Scientist: The target is a phosphoadenosine phosphosulphate reductase domain-containing protein, with this sequence: MFNPSLQTIWGGGNLTAVFCDTGWEHPDTYKHVNDVCLQMGVRLITLKSKYDFVSLAAHKKRFPSTNARFCTSELKMKPMIDYVLSLKESCIIIQGIRAGESTARAAMEEECMYFKSYFQPNKKGRTENYRSKDVKEWCSQYDASVLRPIFKWSAQQVIDCILDAGQKPNPLYYRGFSRVGCFPCIMCRHKEIELIAKNDPKMCQRLIQAEKSVGHSFFPPLYIPQRFCKNKQYPYVEEVLEYVKEHTPDMFEPEGGYACMSLFHGLCE

The starting minibinder is: MKYDFGNYPKLGKMSPASLAKLLEAAREGDAKAVLEELDATEDDLIIARHVLHDVFFEEEEERERAAQ

Folding the sequences together gives this model.
């Protein structure tokens, strides 16, 4: 079950799959997660925030960026923290994170305390403060640890394990996407947007409508050459979609890039 | 203007001249040769664009605050 929005919790002799539904996943991902959990007989719970991706961005009057990752904290981390705090037992949170996925993930630990960031200051001398009193009280009675059992695995070992278990990878991987969490990712490459522009008119409309609802561009400045942007500063979705259809990017295999939109990242530095 | 490359040490070590060259190439629409020259990846450029986006957004918020 290789999906960045999905975690597994072991506690009280039970295994529960937890999916944080942001409202910005591909429909195939929602179906895939449900099908895998049913086939494996694992209980699935879905966590939601009061916002979804678009309504949160509209509230902030911008889409997230690499340094303004409010979607991960509000839509994934806080609901997960709230769920863990509701437990009356110690647990192990199992994450499908590999070191080879990005430089940031390579710096993570294979095992750690889930609430580590509440007790150990970051580089700026700050600790996490979301419900910090509740977290510290909960930690006085229970323990939440993180285990990343595939951390040292290659991508091929993950695929082999999935196939050996009689499962299928997320179908988006077969269509050439390298990121299957938030769809599309704010970090998406030109090739990924080209695939959407040429093959997925429903997703194109979702992007256009989301941008209108938020009132700001989804894509960062200089995502496409400035001459293709009417306002000269921000490339809006319709301009980007037109650009990538006419200007096929020359792109090699994805490398371990920055998966900053991957959930759970902020608690483990 | 100061860019915060926080978790992206390669870009943070890049000279201001090299970064300006990379962003100007992106503005014109041909960054491939500059990426090769700087031994940088497409992902490095994506991050640089997002850092620039944050700077522009902060400038817009500051202008809005000063106008209130």
């Amino acid at each position: 079950m290789f999906n960045p929005s999905l975690q597994t919790i072991w506690g009280g002799g039970n295994l529960t799959a937890v999916f944080c539904d942001t409202g910005w996943e591909h429909p195939d991902t929602y179906k895939h997660v449900n099908d895998v959990c049913l086939q494996m007989g694992v209980r699935l719970i879905t966590l939601k925030s009061k916002y979804d991706f678009v309504s949160l961005a509209a509230h902030k009057k911008r889409f997230p960026s690499t340094n303004a990752r409010f979607c991960t904290s509000e839509l994934k981390m806080k609901p997960m923290i709230d769920y863990v705090l509701s437990l009356k037992e110690s647990c192990i949170i199992i994450q499908g994170i590999r070191a080879g996925e990005s430089t940031a993930r390579a710096a993570m630990e294979e095992e750690c305390m889930y609430f580590k960031s509440y007790f150990q200051p970051n580089k700026k001398g700050r600790t996490e403060n979301y419900r910090s009193k509740d977290v510290k009280e909960w930690c006085s009675q229970y323990d939440a640890s993180v285990l990343r059992p595939i951390f040292k695995w290659s991508a091929q070992q993950v695929i082999d394990c999935i196939l050996d278990a009689g499962q299928k990878p997320n179908p988006l991987y077969y269509r050439g996407f390298s990121r299957v969490g938030c769809f599309p990712c704010i970090m998406c490459r030109h090739k990924e947007i080209e695939l959407i522009a040429k093959n997925d008119p429903k997703m194109c409309q979702r992007l256009i409508q989301a941008e209108k609802s938020v009132g700001h561009s989804f894509f960062p400045p200089l995502y496409i050459p400035q001459r293709f942007c009417k306002n000269k500063q921000y490339p809006y979705v319709e301009e980007v979609l037109e650009y990538v259809k006419e200007h096929t990017p020359d792109m090699f295999e994805p490398e371990g890039g920055y998966a900053c939109m991957s959930l759970f990242h902020g608690l483990c530095e | 203007m100061k860019y915060d490359f926080g978790n992206y040490p390669k870009l943070g070590k890049m000279s201001p001249a090299s970064l300006a060259k990379l962003l100007e190439a992106a503005r014109e629409g041909d960054a491939k040769a500059v990426l090769e020259e700087l031994d940088a990846t497409e992902d490095d450029l994506i991050i640089a664009r997002h850092v620039l986006h944050d700077v522009f957004f902060e400038e817009e918020e500051e202008r809005e605050r000063a106008a209130q």

Colleague: Every structure and effect on binding here comes from computation, not experiment.

Scientist: What happens with binder Glu42 to Asn, in helix 4?

Colleague: Predicted affinity is much lower. Glu42 lies against the target's Met251, while the mutant has no dependable placement. Asn is shorter and uncharged, so reach or charge may matter.

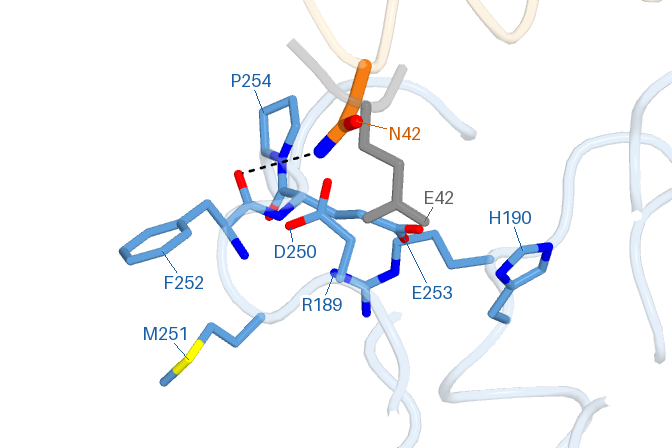
Glu42 to Asn near target Arg189, His190 and Met251, with the old side chain gray, the new one orange and target residues blue. Each close-up shows one of several predicted models, with close polar atoms joined by dashes; the text goes by what most predictions agree on, which may be fewer bonds.

Scientist: And Glu42 to Ser, Arg49 to Glu and Leu52 to Ile together?

Colleague: The modelled interface deteriorates sharply. Originally, binder Arg49 rests on target Pro220, Leu222 and Tyr223, and Leu52 also meets Leu222. An acid may suit that nonpolar loop poorly, but the new arrangement is uncertain and no mutation can be singled out.

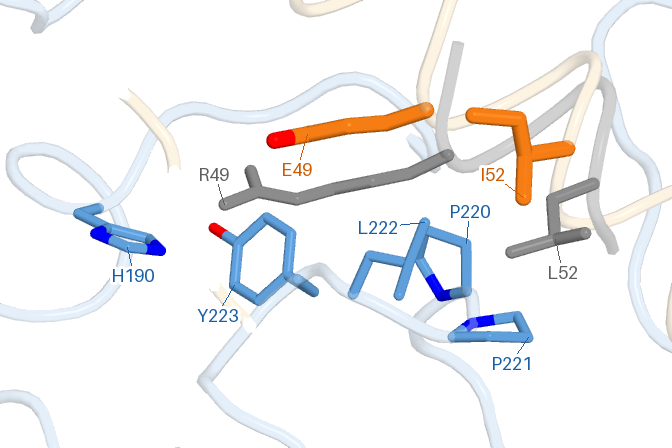
Arg49 to Glu and Leu52 to Ile beside target Pro220, Pro221, Leu222 and Tyr223.

Scientist: What about Asp43 to Asn, Val51 to Pro and Phe56 to Tyr?

Colleague: That mutant underperforms badly in silico, with no reliable docking. Asn cannot keep Asp43's salt bridge to target Arg189, and Tyr adds a hydroxyl where Phe56 meets target Pro221, Gln233 and Tyr234. Val51 only grazes the target, but proline could distort helix 4. Any of these might contribute.

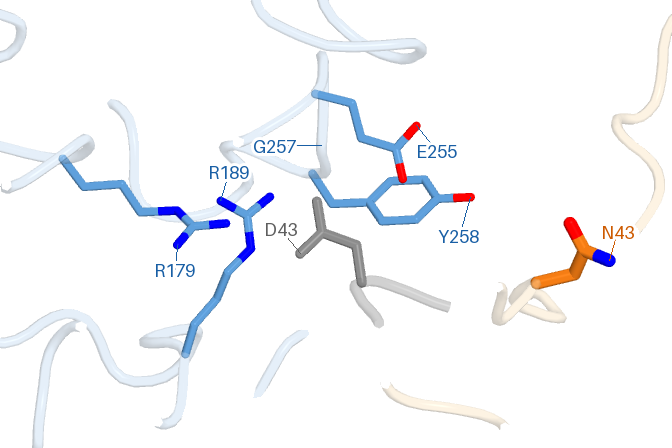
Asp43 to Asn, overlaid on the earlier pose, near target Arg179 and Arg189.

Scientist: How do Asn7 to Glu, Glu28 to Arg and Glu42 to Met fare?

Colleague: They are computed to be strongly unfavorable, and the binder's position becomes unclear. Loop residue Asn7 has no lasting contact to lose. Glu28's backbone hydrogen-bonds to target Arg227, so Arg there might bring repulsion, while Met removes the acid at 42. Their effects can't be separated.

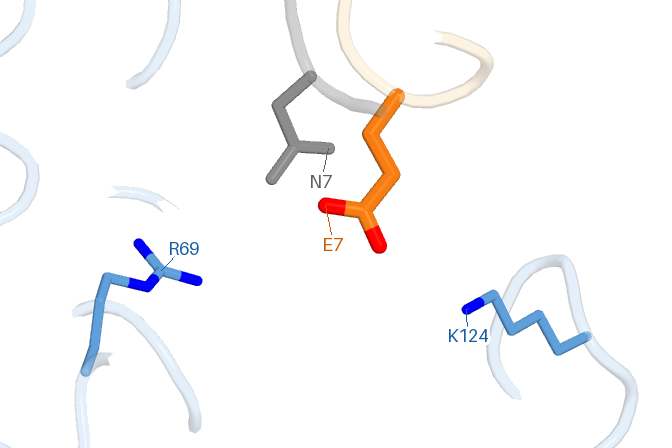
Asn7 to Glu, overlaid on the earlier pose, near target Arg69 and Lys124.

Scientist: Glu60 to Met, further along helix 4?

Colleague: Predicted affinity is lower. Glu60 both leans on and hydrogen-bonds to target Tyr234. Met is a poor hydrogen-bond partner, which may be the reason, though the mutant's contacts are unresolved.

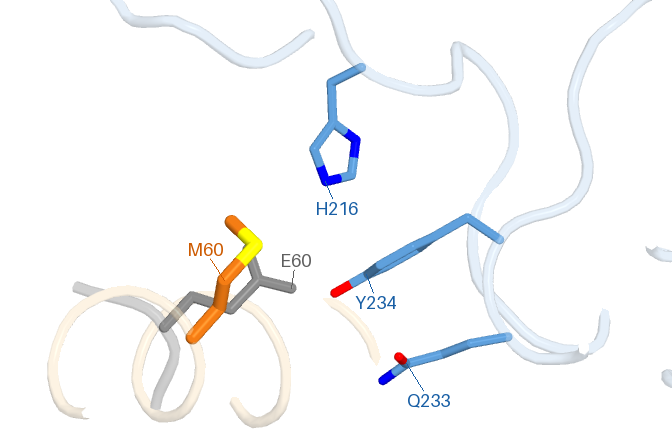
Glu60 to Met near target His216, Gln233 and Tyr234.

Scientist: What does Glu42 to Lys do?

Colleague: It underperforms in silico, though less severely than Asn, and has no trustworthy placement by target Met251. Both replacements remove a negative charge near target Arg189, which could matter. Lys may retain some of Glu's reach.

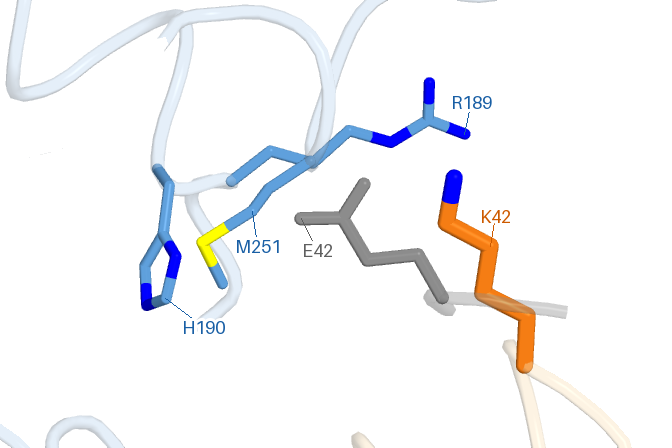
Glu42 to Lys near target Arg189, His190 and Met251.

Scientist: Suppose we combine Ile46 to Val, Ile47 to Thr and Asp54 to Tyr.

Colleague: The modelled interface deteriorates greatly, leaving no settled geometry. The isoleucines, which touch target Met187 and Tyr258 respectively, both shrink. Tyr replaces an Asp that forms a salt bridge with target Arg62 and a hydrogen bond with Ser65. Lost packing, lost charge or both could be responsible.

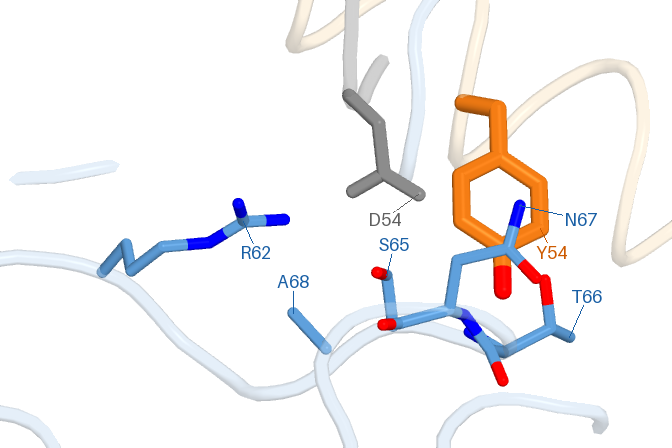
Asp54 to Tyr, overlaid on the earlier pose, near target Arg62, Ser65 and Asn67.

Scientist: And Phe56 to Lys?

Colleague: Predicted affinity is essentially unchanged, so the starting binder remains the best design so far. Lys keeps the contact with target Pro221, presumably through its hydrocarbon stem, but gives up Gln233 and Tyr234. The ring seems dispensable.

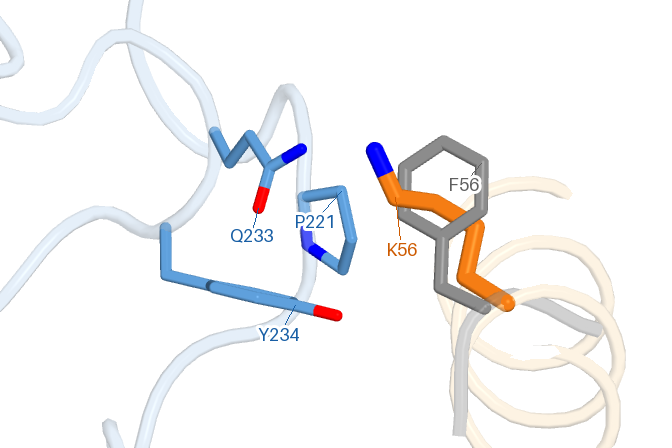
Phe56 to Lys beside target Pro221, Gln233 and Tyr234.

Scientist: How about Ala26 to Ile, in helix 2?

Colleague: That mutation is computed to be unfavorable. Ala26 sits against target Leu222, and a larger, branched side chain may crowd the spot. That is tentative, since the mutant cannot be placed with confidence.

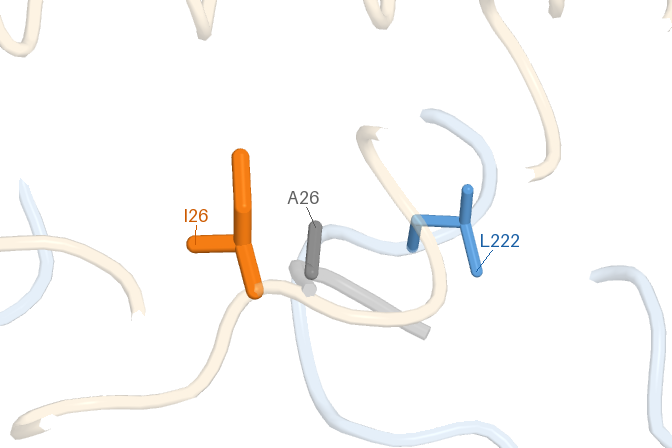
Ala26 to Ile beside target Leu222.

Scientist: What comes of Arg49 to Phe?

Colleague: It performs about equally in silico and isn't kept. Phe covers target Pro220, Leu222 and Tyr223 as Arg does, without the hydrogen bond to Leu222's backbone. Elsewhere, binder Arg27 trades its hydrogen bonds with target Gln226 for one with His190, and other contacts shift. Position 49 apparently needs no positive charge.

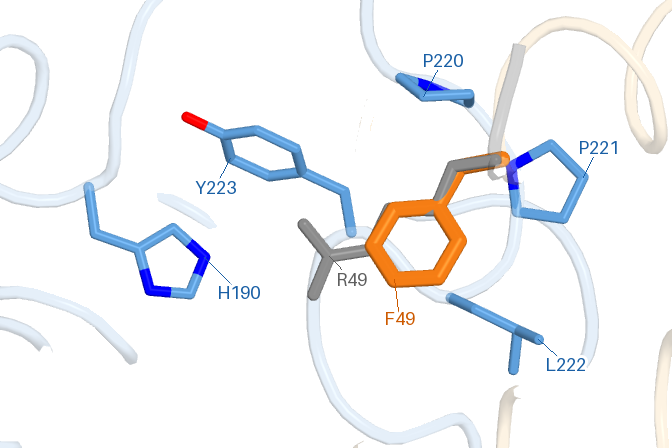
Arg49 to Phe near target Pro220, Leu222 and Tyr223.

Scientist: And Leu23 to Phe, in helix 2?

Colleague: Predicted affinity is higher, making this the best design so far. Both side chains touch target Leu222, and the broader ring may cover it better. The contacts alone don't explain the gain, and binder Arg27 even loses a hydrogen bond to target Gln226.

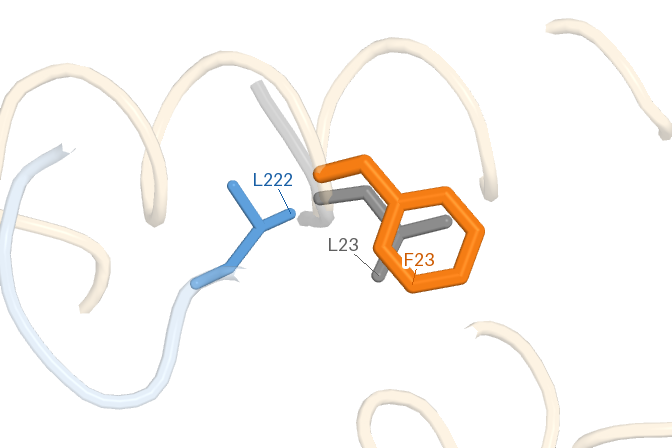
Leu23 to Phe beside target Leu222.

Scientist: With Phe23 in place, what does Arg49 to Leu do?

Colleague: The modelled interface improves, so Leu49 is carried forward too. It keeps target Pro220 and Leu222 but loses Tyr223 and the backbone hydrogen bond. Binder Ile46 picks up Tyr223, Asp43 gains a salt bridge to target Arg179, and His53 hydrogen-bonds to target His216. A compact nonpolar residue may let helix 4 settle better than Arg or Phe does, although Phe was assessed without Phe23.

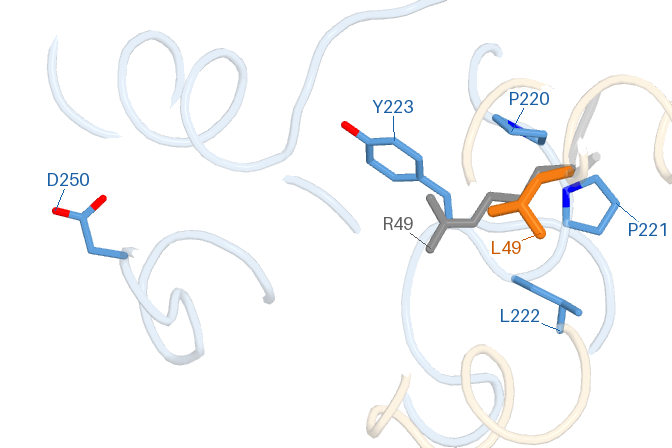
Arg49 to Leu near target Pro220, Leu222 and Tyr223.

Scientist: What about Asp43 to Trp?

Colleague: Predicted affinity is far lower than for the best design so far, and no clear binding mode emerges. Asp43 pairs with target Arg179 and Arg189, which bulky, neutral Trp cannot replicate. Together with the mutant containing Asn43, this suggests the charge matters.

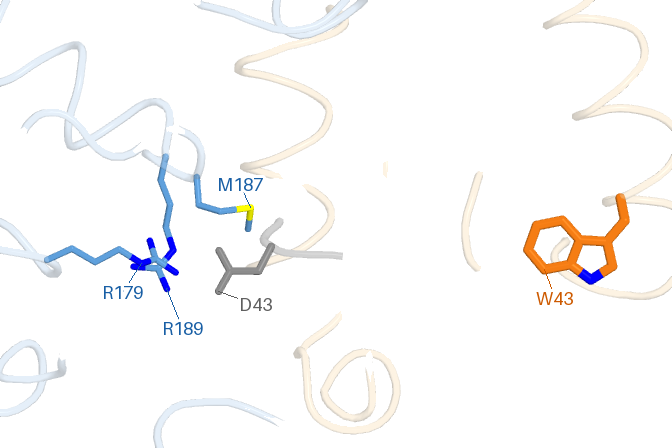
Asp43 to Trp, overlaid on the earlier pose, near target Arg179, Met187 and Arg189.

Scientist: And Leu52 to Gly?

Colleague: It underperforms in silico. Leu52 rests on target Leu222, whereas Gly makes no lasting contact and may loosen the helix. Despite new contacts with target Thr66 and Asn67, binder His53 loses its bond to target His216, and binder Phe56 leaves target Pro221.

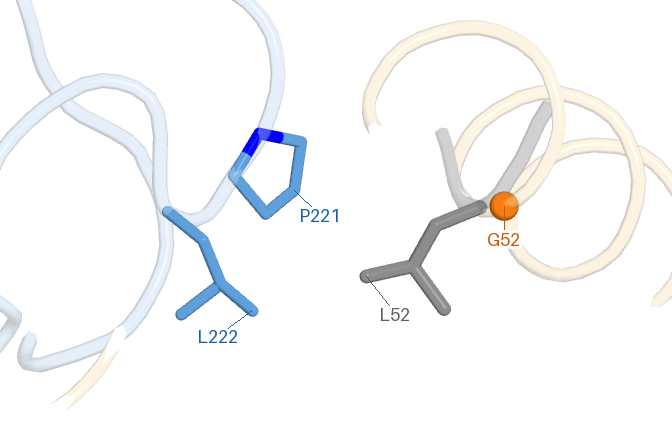
Leu52 to Gly beside target Pro221 and Leu222.

Scientist: How do Arg27 to Tyr, Glu28 to Ile and Glu61 to Gln do together?

Colleague: The combination is computed to be favorable and is kept. Tyr27 preserves Arg's contacts with target Leu222 and Gln226, including the backbone hydrogen bond to Gln226. Ile28 retains the backbone bond to target Arg227. Gln61 just brushes target Lys61, where Glu had no steady partner. Binder Leu52 gains target Pro221, while Phe56 loses target Gln233. With so little changed, the contacts can't assign the credit.

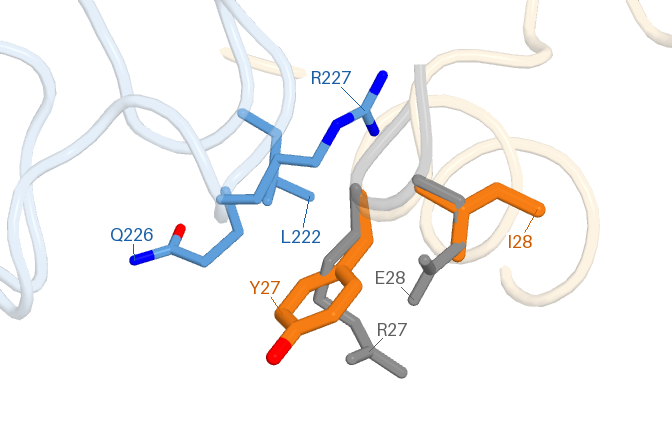
Arg27 to Tyr and Glu28 to Ile near target Leu222, Gln226 and Arg227.

Scientist: Which design is best overall?

Colleague: That one, carrying Phe23, Tyr27, Ile28, Leu49 and Gln61. Its predicted affinity is much higher than the starting binder's, and its interface is confidently modelled: MKYDFGNYPKLGKMSPASLAKLFEAAYIGDAKAVLEELDATEDDLIIALHVLHDVFFEEEQERERAAQ

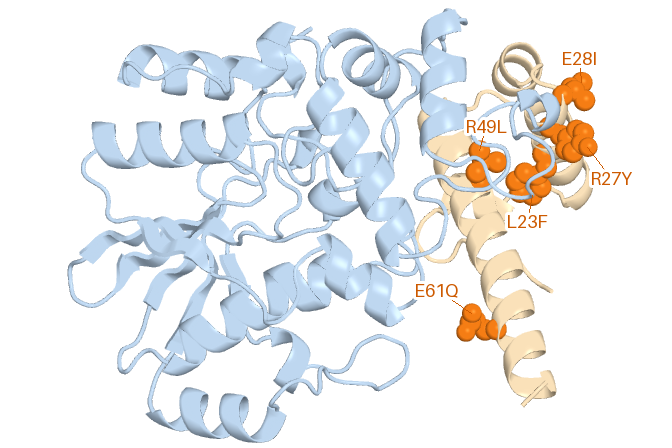
The final complex, with the target pale blue, the binder pale orange and side chains that differ from the start as orange spheres.

Scientist: So what does this target want from a binder?

Colleague: The predictions favor nonpolar cover for the target's Pro220 to Tyr223 loop, from binder Ile46, Leu49 and Leu52. They also favor Phe23, although it has no steady target contact in the final model.

They favor keeping the binder's acids: Asp43 for target Arg179 and Arg189, Glu42 near Arg189 and His190, Glu60 for Tyr234, and, on less direct evidence, Asp54 for Arg62. Binder His50 and His53 hydrogen-bond to target Ile186 and His216 but were never varied. Positions 27 and 28 grip target Gln226 and Arg227 through their backbones and accept Tyr and Ile, while 56 tolerates Lys.

The predictions disfavor removing those acids, enlarging Ala26 to Ile, stripping Leu52 to Gly and, probably, putting proline inside helix 4.